# Fitting a nanobody to Transducin-like enhancer protein 1

The surface this nanobody covers on Transducin-like enhancer protein 1 combines a helical stretch with neighbouring strands and loops, mixing aromatic and aliphatic side chains with exposed backbone. All structures and outcomes here come from computation, and no affinity has been measured.

Target sequence: MCQSEWMDFRSQYSSFVSLQTTPLWTGGLDNTVRSWDLREGRQLQQHDFTSQIFSLGYCPTGEWLAVGMESSNVEVLHVNKPDKYQLHLHESCVLSLKFAYCGKWFVSTGKDNLLNAWRTPYGASIFQSKESSSVLSCDISVDDKYIVTGSGDKKATVYEVIY

Starting nanobody: QVQLQESGGGLVQAGGSLRLSCAASGNISIDYLMGWYRQAPGKEREFVAGILDDYTFYADSVKGRFTISRDNAKNTVYLQMNSLKPEDTAVYYCAALDLIRGQTYWGQGTQVTVSS

Numbering runs sequentially along each chain, without an antibody numbering scheme. Replacements are always in the binder, and each is made on the best design so far and compared with it.

## 1. D53R

Binder D53, in CDR2, has no steady contact with the target. What does reversing its charge with D53R do?

The ranking hardly moves, and D53 stays. Arginine hydrogen-bonds to target S11 and Y13 and packs against Y13, but contacts with target L19 and L29 disappear elsewhere, perhaps cancelling the benefit.

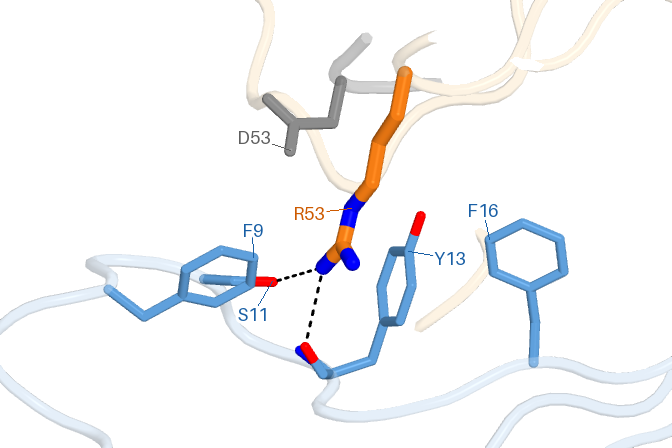
D53R near target S11 and Y13, with the old side chain gray, the new one orange and target residues blue. In every panel, a dashed line is a polar contact in that particular model; the discussion ignores those that don't recur across predictions.

## 2. G102Y

In CDR3, G102 only grazes target R34, W36 and Q43. How does a tyrosine, G102Y, fare here?

The predicted loss is large, so glycine remains. The complex can no longer be modelled with confidence. The ring may lack room, or the loop may need glycine's flexibility.

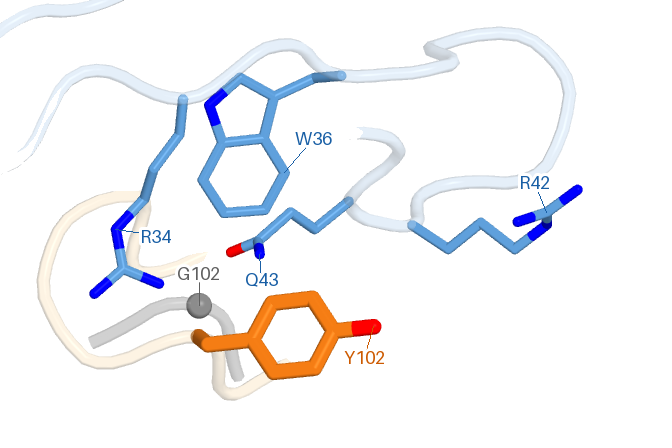
G102Y beside target R34, W36 and Q43.

## 3. I30F+D31K

In CDR1, I30 brushes target Y13 and D31 brushes target L29. What follows from I30F+D31K?

The design ranks about level and is set aside. F30 packs against target F9, K31 finds no lasting partner, and binder F47 loses target L19. The new aromatic contact brings no evident net benefit.

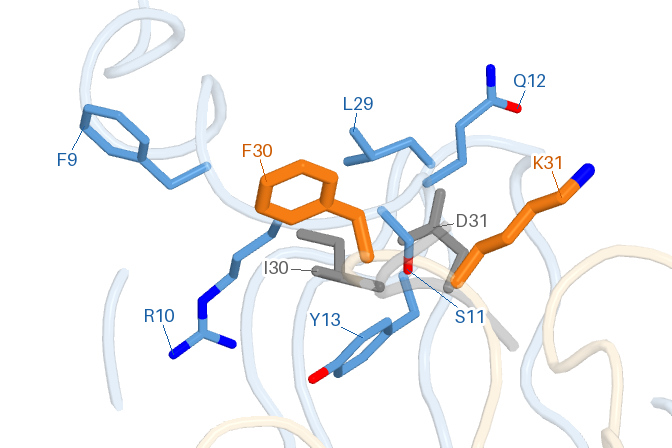
I30F+D31K near target F9, Y13 and L29.

## 4. D53H+L99F

Binder D53 has no steady partner, while L99 in CDR3 rests on target W36. Does D53H+L99F change the ranking?

Not appreciably, and neither replacement is kept. H53 stays unengaged, while F99 reaches target Y13, L24, T26 and W36 and bonds to R34 through its backbone. A ring apparently fits, though contacts with target L19 and L29 are lost.

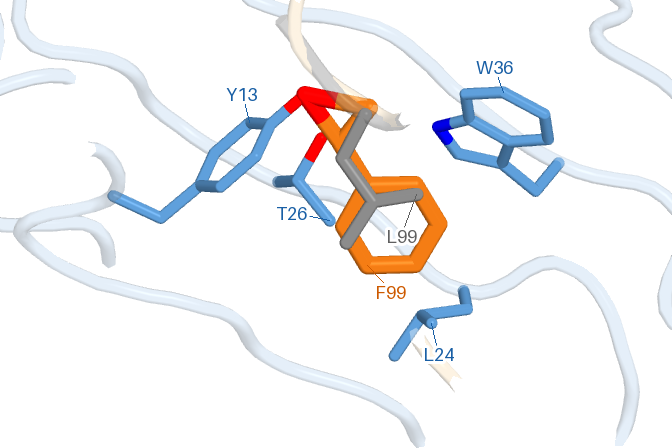
L99F among target Y13, L24, T26 and W36.

## 5. I30M+L33K+G102A

Binder L33, in CDR1, packs against target L38, whereas I30 and G102 only skim target Y13 and the W36 area, respectively. Where does I30M+L33K+G102A land?

It ranks worse and is dropped, with no reliable pose to inspect. A charge against hydrophobic L38 is a plausible cause, as is losing glycine 102 again, but the three effects cannot be separated.

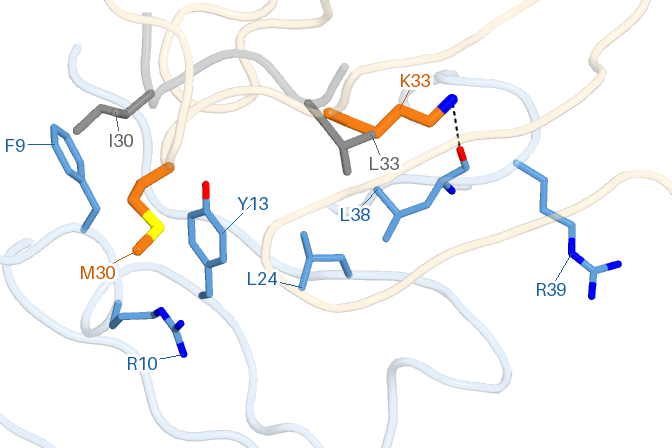
L33K and I30M near target Y13, L24 and L38.

## 6. I30R+L33F

Again binder I30 lies lightly on target Y13 and L33 on target L38. What about I30R+L33F?

This is a predicted gain, and it becomes the best design so far. F33 keeps the L38 contact, and R30 has no steady partner. Binder D31 now packs on target F9, D53 forms a salt bridge with target R10, and L99's backbone bonds to target T26, while T104 loses its bond to target G41. The larger ring may seat the binder better, although neither replacement is tested alone.

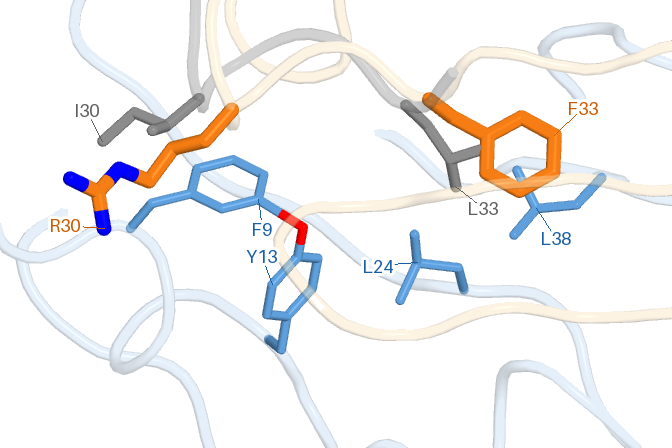
L33F and I30R near target F9, Y13 and L38.

## 7. D31G

Binder D31 now leans on target F9. What happens when D31G removes its side chain?

There is no clear change, and D31 is retained. Glycine scarcely reaches F9, and binder W106 loses target G41, so these contacts seem to contribute little.

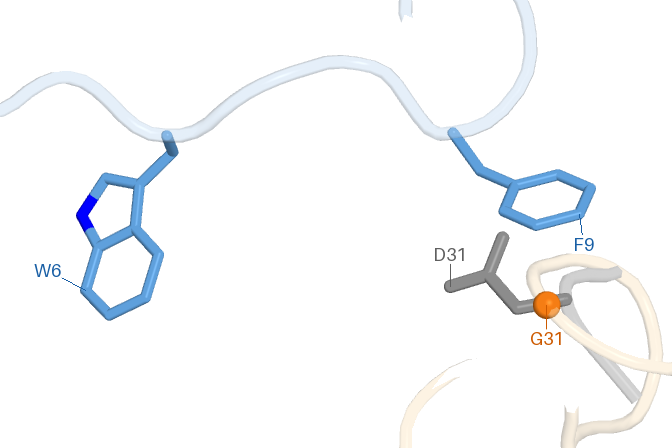
D31G beside target W6 and F9.

## 8. I100L

In CDR3, I100 packs on target F9 and G28, and its backbone bonds to target R34. Does its isomer, through I100L, make a difference?

It ranks better and is carried forward. L100 packs against target Q12 and L29 and makes a backbone-to-backbone hydrogen bond with L29. Moving the branch point away from the main chain may let the two loops pair more comfortably.

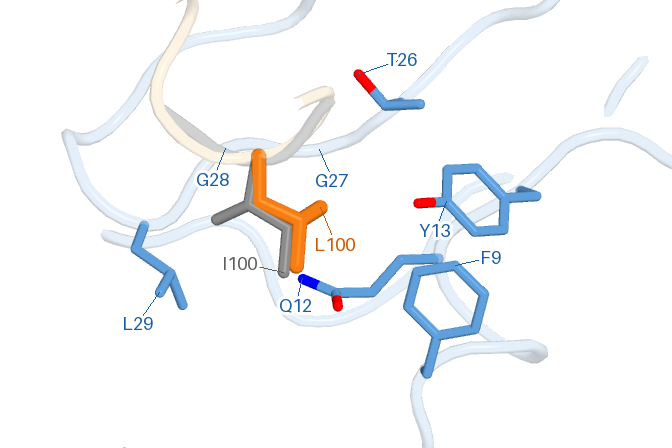
I100L near target F9, Q12, G28 and L29.

## 9. T56L+F57L

In CDR2, T56 has no steady contact and F57 packs against target L19. What comes of T56L+F57L?

The result is roughly a tie, and the pair is not adopted. L56 finds no partner, L57 still meets L19, and L100 adds a backbone bond to target R34. Leucine seems an adequate hydrophobic substitute for the ring in this pose.

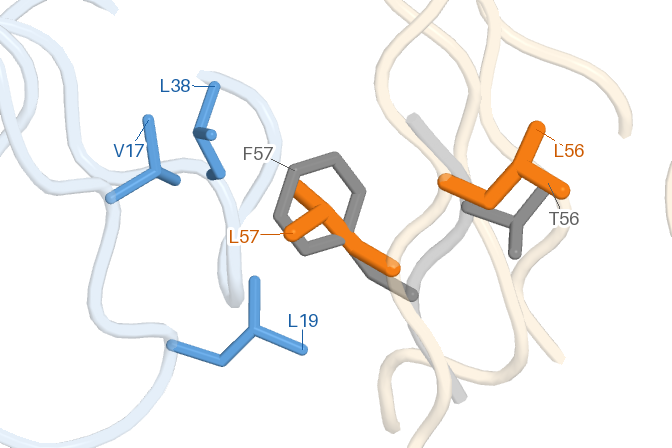
F57L and T56L near target V17, L19 and L38.

## 10. D31R+L99I+R101N

Binder D31 touches target F9 and bonds to Y13. L99 packs on target Y13, T26 and W36, and R101 grazes target L29, D30 and R34. How does D31R+L99I+R101N compare?

A predicted loss rules it out. R31 keeps F9 without the Y13 bond, and N101's backbone bonds to R34. I99 gains target F9 and L24 but leaves W36, as does binder T104. Uncovering that tryptophan may be the cost, though no replacement is isolated.

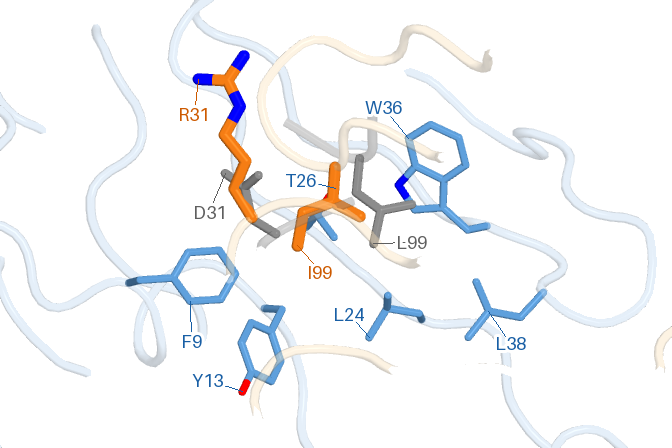
L99I and D31R near target F9, Y13, T26 and W36.

## 11. F33N+D53N+L99F

Binder F33 covers target L38, D53 touches target F9, and L99 spans target Y13, T26 and W36. What is the effect of F33N+D53N+L99F?

The design ranks far worse, yields no trustworthy pose and is discarded. Design 4 tolerated F99 and a change at 53, so suspicion falls on polar N33 facing L38. That would fit design 5, but remains an inference.

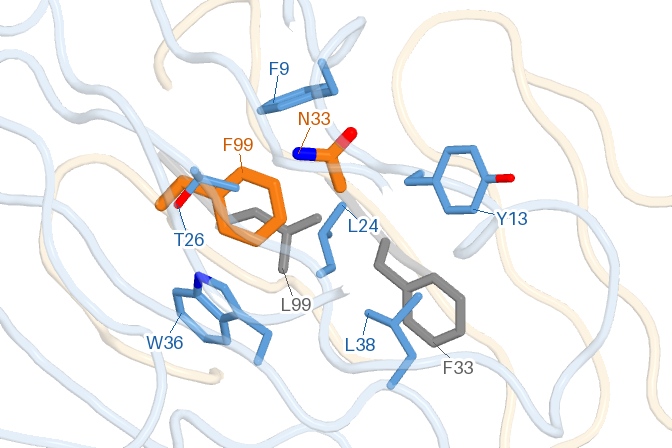
L99F and F33N near target Y13, W36 and L38.

## 12. S29D+D53R+L100R

Binder S29 has no steady partner, D53 touches target F9, and L100 lies against target Q12 and L29. Which way does S29D+D53R+L100R move the prediction?

Toward a gain, making this the best design so far. R100 keeps the backbone pairing with L29, packs on target W6 and L29, and hydrogen-bonds to the backbone of target G27. Binder D29 stays free, while R53 and L52 meet target M7, and D31 trades target F9 and Y13 for W6.

Arginine's long stem and polar tip plausibly suit this mix of greasy side chains and open backbone. D53R alone made no difference earlier, but in another background, so the credit stays shared.

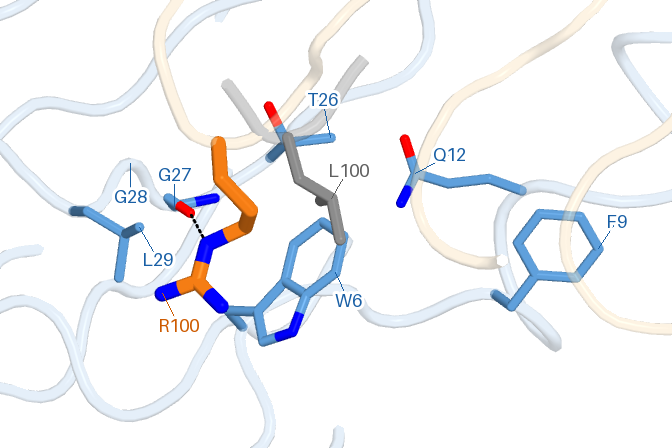
L100R among target W6, G27 and L29.

## 13. F57V+L99R+R100Q

Binder F57 now packs on target Y13 and F16, L99 on target W6, T26 and W36, and R100 on target W6 and L29. How does F57V+L99R+R100Q do?

It suffers a large predicted loss and goes no further. V57 hardly reaches target F16 or L19. R99 and Q100 bond to target backbone at G27, L29 and D30, but neither packs on W6 or W36. The new hydrogen bonds probably cannot repay the lost aromatic packing.

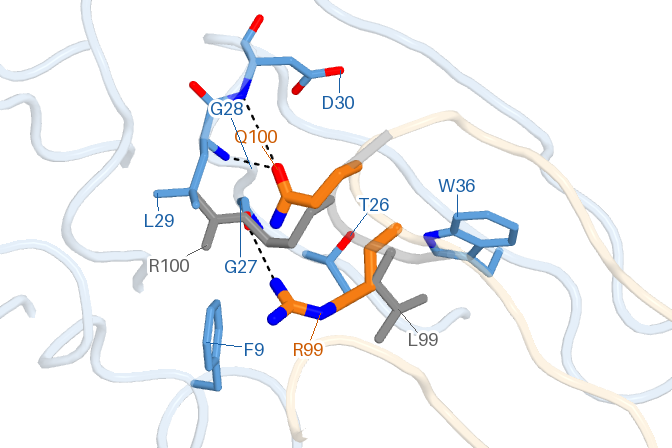
L99R and R100Q near target T26, G27, L29, D30 and W36.

## 14. L97F+R100M

In CDR3, L97 packs on target W36 and G41, while R100 touches target W6 and L29 and bonds to G27. What does L97F+R100M bring?

It ranks worse, so both original residues stay. F97 adds target L38, and M100 packs from target T26 to L29 and on Y13, without the G27 bond. The pose shifts, and contacts with target W6, M7 and E40 are lost. Either the bulkier ring or the missing arginine tip could be responsible.

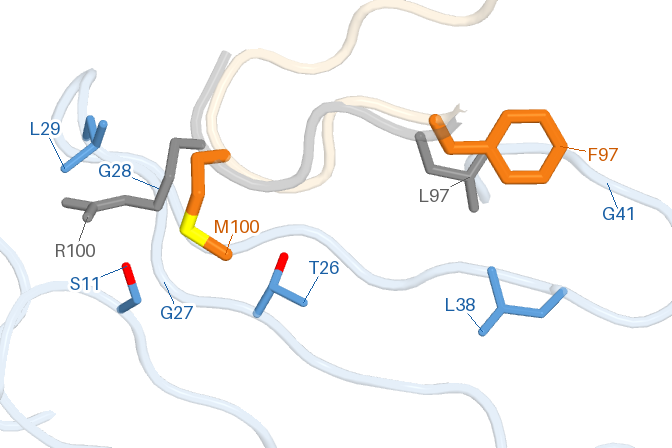
R100M and L97F near target G27, L29, L38 and G41.

## 15. Y55F

In CDR2, Y55 packs against target F9 and Y13. Does removing its hydroxyl with Y55F matter?

The ranking is essentially unchanged, and tyrosine stays. F55 holds F9 but loses Y13, suggesting that the hydroxyl and that contact are dispensable.

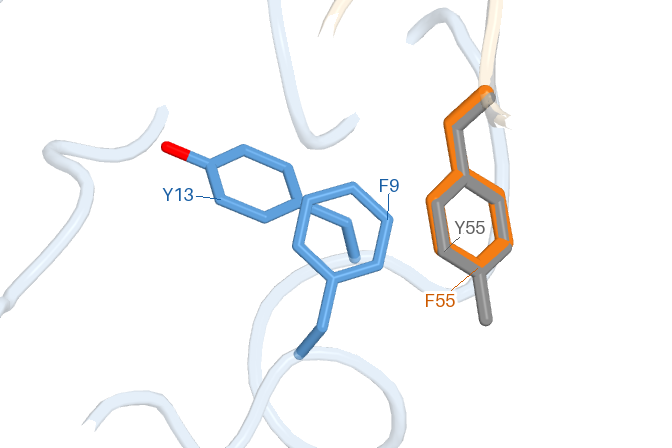
Y55F beside target F9 and Y13.

## What the predictions favor

Design 12 is the best overall, ranking far better than the start with a confidently predicted interface. Its net replacements are S29D+I30R+L33F+D53R+I100R.

Final nanobody: QVQLQESGGGLVQAGGSLRLSCAASGNIDRDYFMGWYRQAPGKEREFVAGILRDYTFYADSVKGRFTISRDNAKNTVYLQMNSLKPEDTAVYYCAALDLRRGQTYWGQGTQVTVSS

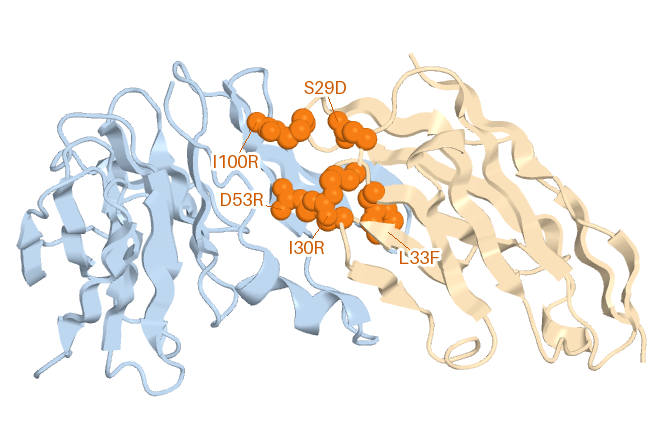
The final complex, with the target pale blue, the binder pale orange and side chains that differ from the start as orange spheres.

The predictions favor hydrophobic cover for target L38 and W36, supplied by binder F33, L97 and L99. Framework Y37 bonds to the backbone of target L38, and binder F47, L52, Y55 and F57 cover the helical face of target F9, Y13 and F16.

At binder position 100, leucine outranks isoleucine, and the best design uses arginine to reach target W6 and G27 while pairing backbones with L29. Positions 30, 31 and 53 appear more permissive.

The choices to avoid are tyrosine at 102 and, less certainly because they come in combinations, polar or charged residues at 33, any loss of glycine 102, and side chains at 99 or 100 that abandon the target's tryptophans. Extra contacts alone do not ensure a predicted gain.